Student: The target is a SmpA/OmlA domain-containing lipoprotein from Cloacibacterium normanense: MSYYSKILTIFFSLLLLSCNKEFNSKEWQNTTLEDNLDKNNNRNLMINDLVENKLLMGKNSKEIKTLLGKPDLKDSTKNTFRYETFIDHGWNIDPQYFRGLEIYFNKDSIVTSVKIYEIKTK

The starting nanobody, numbered sequentially along its chain, is: QVQLQESGGGSVQAGGSLRLSCVASGSISNVLIMDWYRQAPGKQRELVAGITKKGKTRYGDFVKGRFTISRDNAKNTVYLQMDSLKPEDTAVYYCAALKYLGPGLNPRYWGHGTQVTVSS

Where do they meet?

Tutor: The site spans the target's helical Leu33, Glu34 and Leu37, a strand surface around Asp72, Leu73, Arg82 and Glu84, and a loop from His89 to Pro95. All structures and effects we discuss are computed, not measured.

Student: What does L98H+Y100W+L105Y do in the binder's CDR3?

Tutor: Leu98 rests against target His89, Tyr100 against target Leu33 and Ile87, and Leu105 has no steady partner. Predicted affinity rises, making this the incumbent. Trp100 covers target Leu33 and Asp72 and hydrogen-bonds to Glu84, while His98 keeps His89 and Tyr105 grazes Phe98. An indole offers both a broad face and a hydrogen-bond donor, which may explain the gain, though no mutation is isolated.

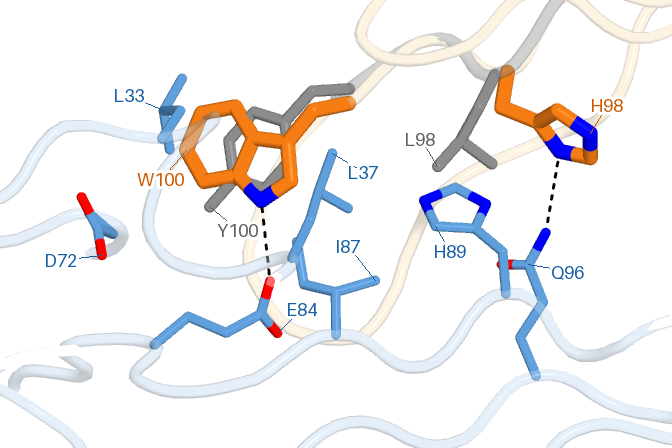
Y100W and L98H near target Leu33, Glu84 and His89, with old side chains gray, new ones orange and target residues blue. Each close-up shows one of several predicted models, with close polar atoms joined by dashes; the discussion ignores those that don't recur across predictions.

Student: How about H98N+P103W+G104I?

Tutor: His98 contacts target His89, Pro103 sits against target Asp72, Leu73, Arg82 and Glu84, and Gly104's backbone hydrogen-bonds to that glutamate. The predicted loss is large, with no reliable pose. Replacing a compact proline-glycine pair with bulky residues may distort the loop.

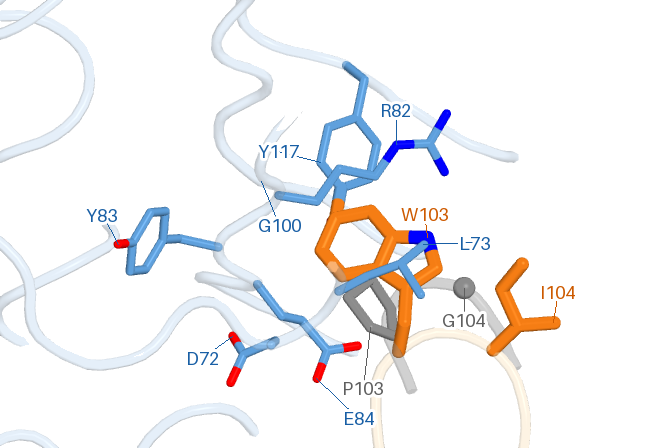
P103W and G104I beside target Asp72, Leu73, Arg82 and Glu84.

Student: And N30L+H98Y+G104F?

Tutor: Asn30 in CDR1 only brushes target Leu33, while His98 and Gly104 meet target His89 and Glu84. This is expected to hurt badly, and the binder's placement becomes uncertain. Glycine permits backbone angles that phenylalanine disfavors, so position 104 is one suspect.

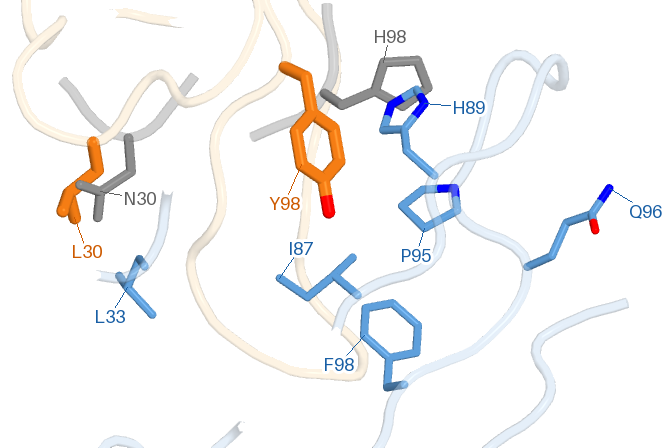
H98Y and N30L with target Leu33, Ile87 and His89.

Student: What happens with K54N+W100P+N106G?

Tutor: Lys54 in CDR2 holds target Glu34 and forms a salt bridge with target Asp35. Trp100 meets target Leu33, Asp72 and Glu84, and Asn106 hydrogen-bonds to target His89 and touches Phe98. Predicted affinity falls sharply, leaving no dependable arrangement. Removing a charge, a large ring and an amide together probably costs too many anchors.

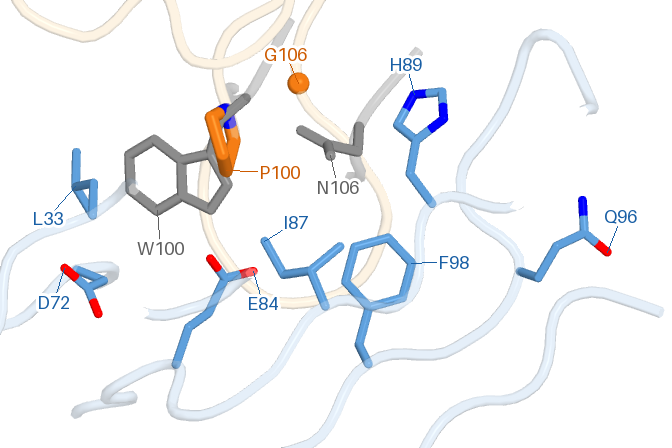
W100P and N106G near target Leu33, Glu84, His89 and Phe98.

Student: What about I33V+G104Y+R108P?

Tutor: Binder Ile33 lies against target Leu37 and His89, Gly104 bonds to target Glu84, and Arg108 skims target Ile93 and Asp94. The combination is predicted to destabilize the complex severely, and no pose is trustworthy. Tyrosine may crowd position 104, or proline may constrain CDR3 awkwardly.

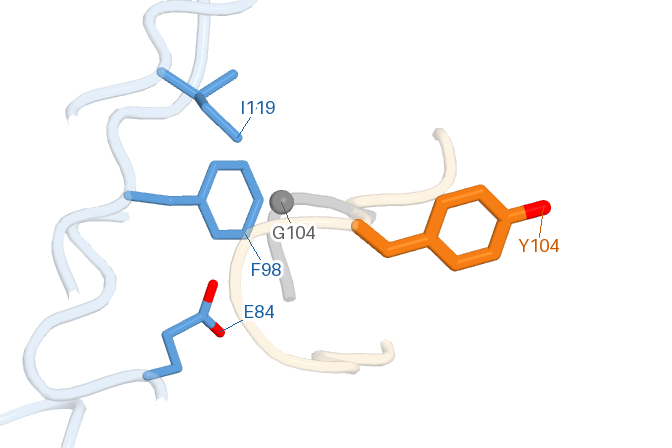
G104Y overlaid on the incumbent's pose, near target Glu84, Phe98 and Ile119.

Student: How does H98L+N106T fare?

Tutor: Both old residues engage target His89, and Asn106 also leans on target Phe98. It is a predicted gain and becomes the incumbent. The restored Leu98 contacts target His89 and Pro95, while Thr106 touches only lightly. Framework Tyr37 trades target Ile93 for packing and a backbone hydrogen bond at Trp91, and Lys54 gains a bond to target Thr32. The benefit may come from the target's loop settling differently against the binder.

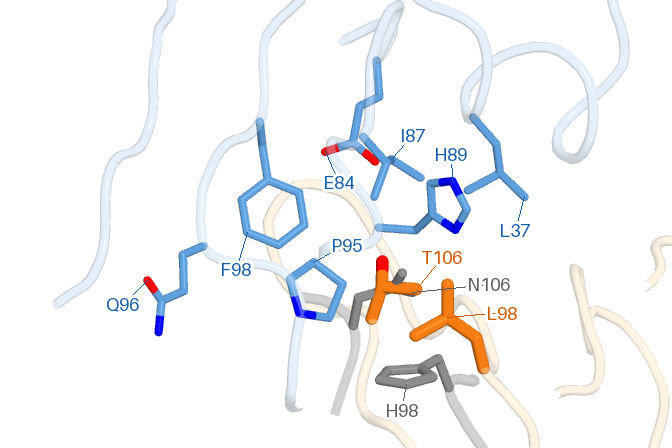
N106T and H98L beside target His89, Pro95 and Phe98.

Student: What is predicted for L32W+P103R+R108T?

Tutor: Binder Leu32 nestles against target Leu33 and Leu37, and Pro103 against target Asp72, Leu73 and Arg82. Arg108 now hydrogen-bonds with target His89, Ile93 and Asp94. A steep predicted loss follows, without a credible pose. Tryptophan may overfill the helical patch, and arginine lacks proline's rigidity and might repel target Arg82.

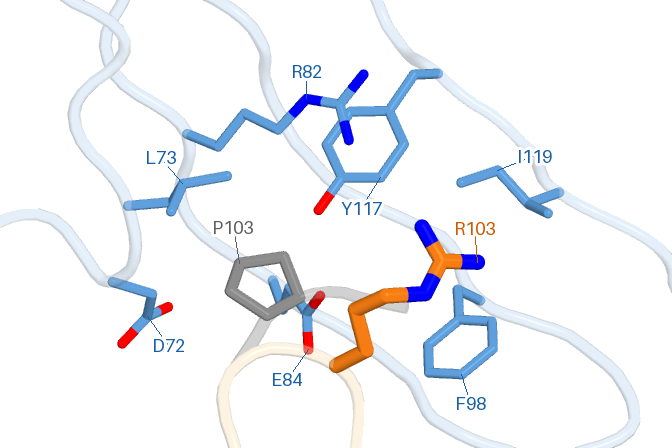
P103R near target Asp72, Leu73 and Arg82.

Student: And N30S+P103F+G104P?

Tutor: Asn30 has just its faint contact with target Leu33, while Pro103 and Gly104 meet the strands around Arg82 and Glu84. This is expected to hurt greatly, and the docking is unresolved. Proline at 104 has no backbone NH to donate, and both CDR3 mutations could reshape the turn.

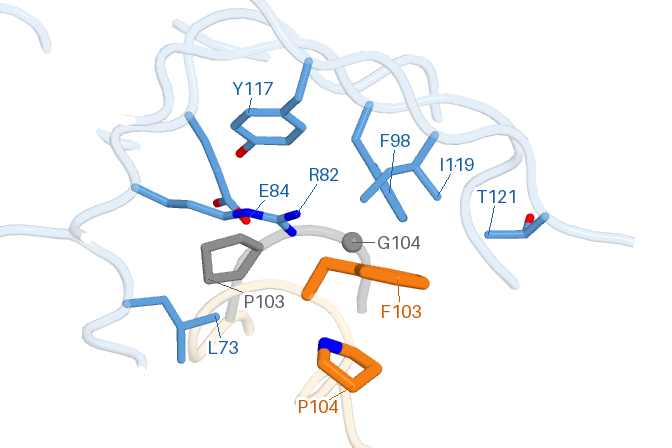
P103F and G104P with target Leu73, Arg82 and Glu84.

Student: What does L32I+I33S+R108Q do?

Tutor: Binder Leu32 touches target Leu33 and Leu37, binder Ile33 touches Leu37, and Arg108 bonds with target His89, Ile93 and Asp94. The design is predicted to stabilize the complex and takes over as incumbent. Ile32 adds target Glu34. Gln108 bonds to the backbones of target Trp91 and Ile93 and keeps Asp94. Ser33 makes little contact, but binder Asp35 now hydrogen-bonds to target His89 and Leu98 reaches target Leu37. Smaller side chains may allow a closer fit, though the credit is shared.

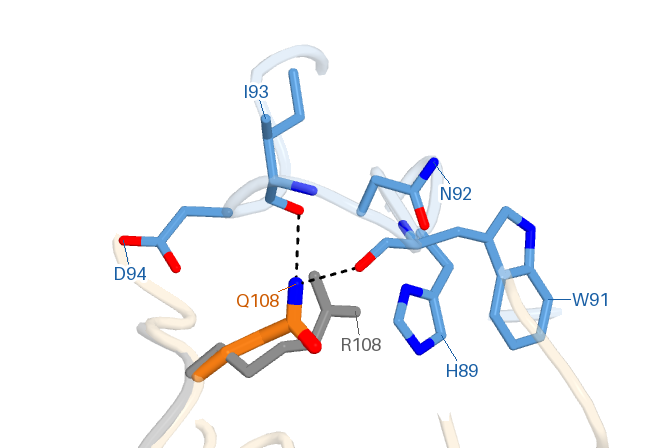
R108Q beside target Trp91, Ile93 and Asp94.

Student: How about K54I+R58F+G102A?

Tutor: Lys54 engages target Thr32, Glu34 and Asp35, Arg58 lies on target Trp91, and Gly102 barely reaches target Glu84. Predicted affinity drops a long way, with no convincing placement. Isoleucine cannot form the salt bridge at that acidic patch, a plausible but unseparated cause.

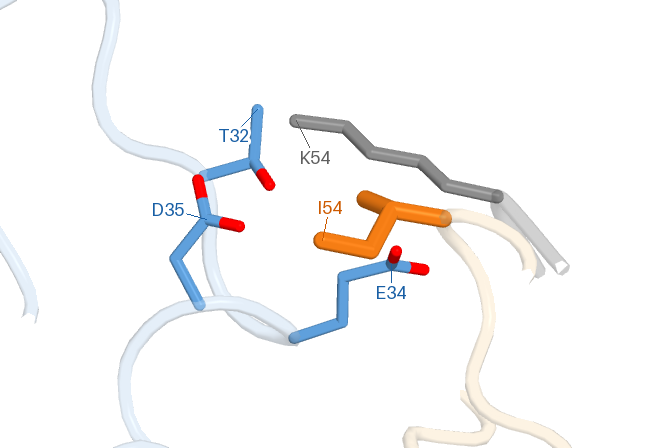
K54I overlaid on the incumbent's pose, near target Thr32, Glu34 and Asp35.

Student: What about W100Y+T106N+Q108R?

Tutor: Trp100 contacts target Leu33, Asp72 and Glu84, Thr106 rests on target Pro95, and Gln108 bonds along the target's loop. The predicted loss is large, and no firm pose emerges. Yet all three replacements are starting residues, and the starting design has a modelled interface. Their effect probably depends on the other mutations now present.

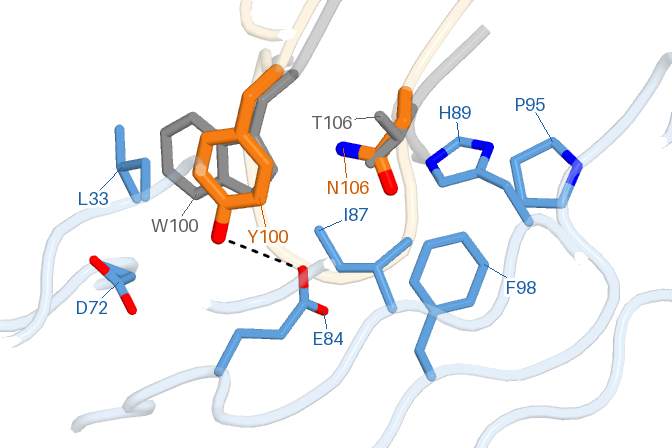
W100Y and T106N near target Leu33, Glu84 and Pro95.

Student: And D35N+T52Y+L98R?

Tutor: Binder Asp35 hydrogen-bonds to target His89, Thr52 to target Glu34, and Leu98 fits among target Leu37, His89 and Pro95. This is expected to hurt considerably. Arg98 gains hydrogen bonds to target His89 and Ile93 but leaves Leu37. Asn35 has no steady partner, Tyr52 packs on target Glu34 and Leu37 without the hydrogen bond, and Tyr37 loses target Trp91. The new bonds apparently cannot repay those losses.

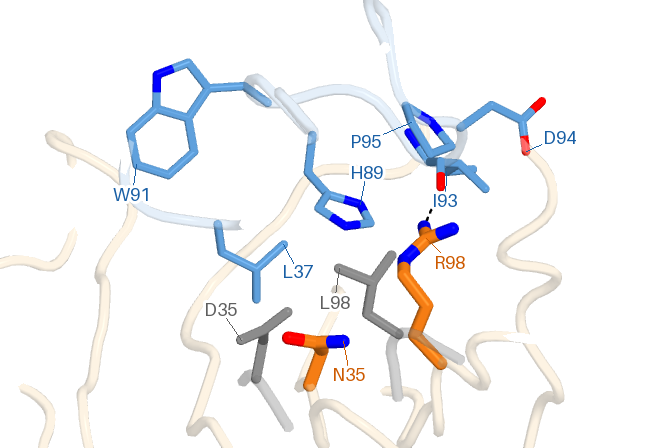
L98R and D35N with target Leu37, His89 and Ile93.

Student: What happens with R58K+Y105F?

Tutor: Arg58 lies against target Trp91, and Tyr105 grazes target Phe98. Predicted affinity falls. Both replacements keep those partners, so the contacts do not explain it.

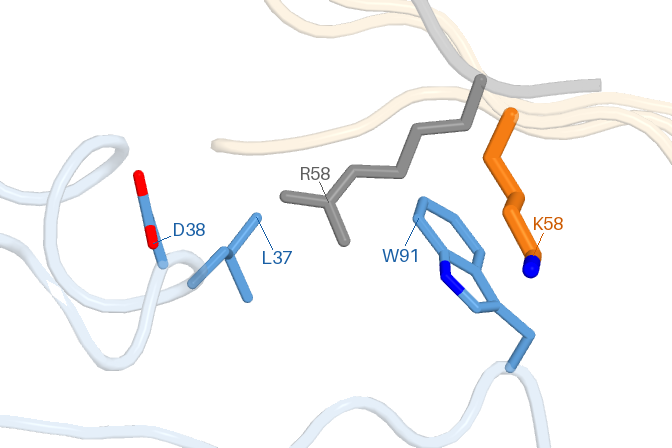
R58K near target Leu37, Asp38 and Trp91.

Student: How does I32R+K54Q+G104L fare?

Tutor: Ile32 covers target Leu33, Glu34 and Leu37, Lys54 pairs with target Asp35 and its neighbors, and Gly104 bonds to target Glu84. The design is predicted to destabilize the complex strongly, leaving its geometry uncertain. Charge against the leucines, a lost salt bridge and a crowded turn could each contribute.

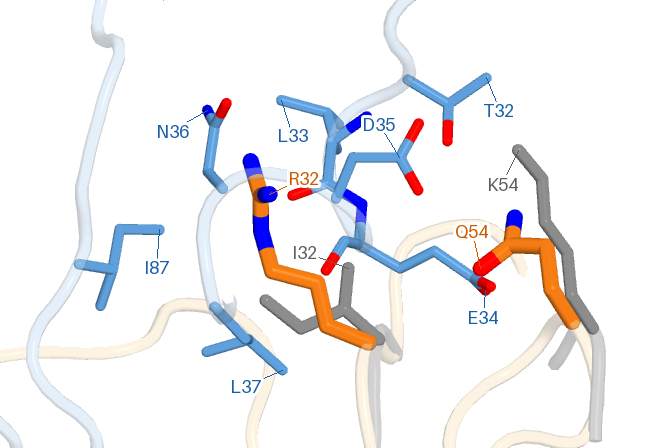
I32R and K54Q overlaid on the incumbent's pose, near target Leu33, Glu34, Asp35 and Leu37.

Student: And I32L+P107E+Q108R?

Tutor: Ile32 sits on the target's helical patch, Pro107 brushes target Asp94, and Gln108 bonds with target Trp91, Ile93 and Asp94. The result is a predicted loss. Leu32 gives up target Glu34, Glu107 finds no steady partner, and Arg108 retains only target Ile93. Binder Asp35 and Tyr37 also lose target His89 and Trp91, suggesting a weakened network along that loop.

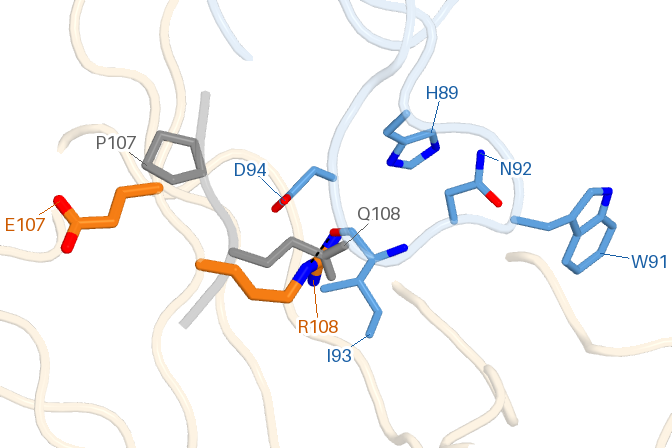
Q108R and P107E beside target Trp91, Ile93 and Asp94.

Student: Which design comes out best overall?

Tutor: The incumbent carrying L32I+I33S+Y100W+L105Y+N106T+R108Q, with a confidently modelled interface and a large predicted gain over the start: QVQLQESGGGSVQAGGSLRLSCVASGSISNVISMDWYRQAPGKQRELVAGITKKGKTRYGDFVKGRFTISRDNAKNTVYLQMDSLKPEDTAVYYCAALKWLGPGYTPQYWGHGTQVTVSS

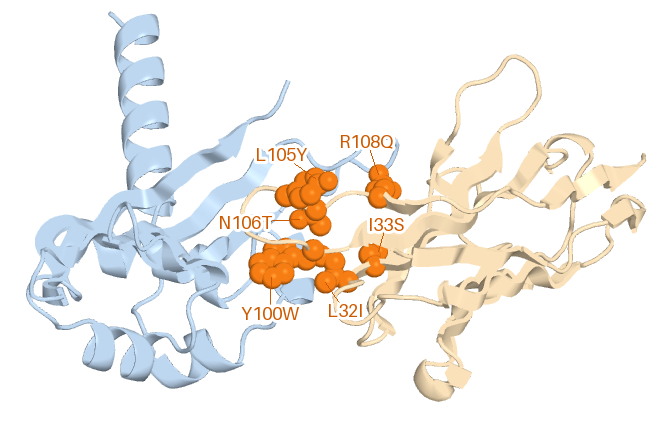
The whole final complex, with the target pale blue, the binder pale orange and side chains differing from the start as orange spheres.

Student: So what does this target want from a binder?

Tutor: At the target's helical patch, the predictions favor aliphatic Ile32 against its leucines, Thr52 bonding to its Glu34, and positively charged Lys54 and Lys56 facing its Asp35 and Asp38. At the target's strands, they favor Trp100, which both packs and hydrogen-bonds, followed by compact Pro103 and Gly104. Along the target's His89 to Pro95 loop, they favor packing from binder Leu47, Arg58, Leu98 and Thr106, with hydrogen bonds from binder Asp35, Tyr37 and Gln108.

They disfavor bulk at binder positions 32, 103 and 104, removing Lys54's charge, and returning arginine to 108 in this setting. Mutations always come in groups here, so these preferences are inferences about combinations.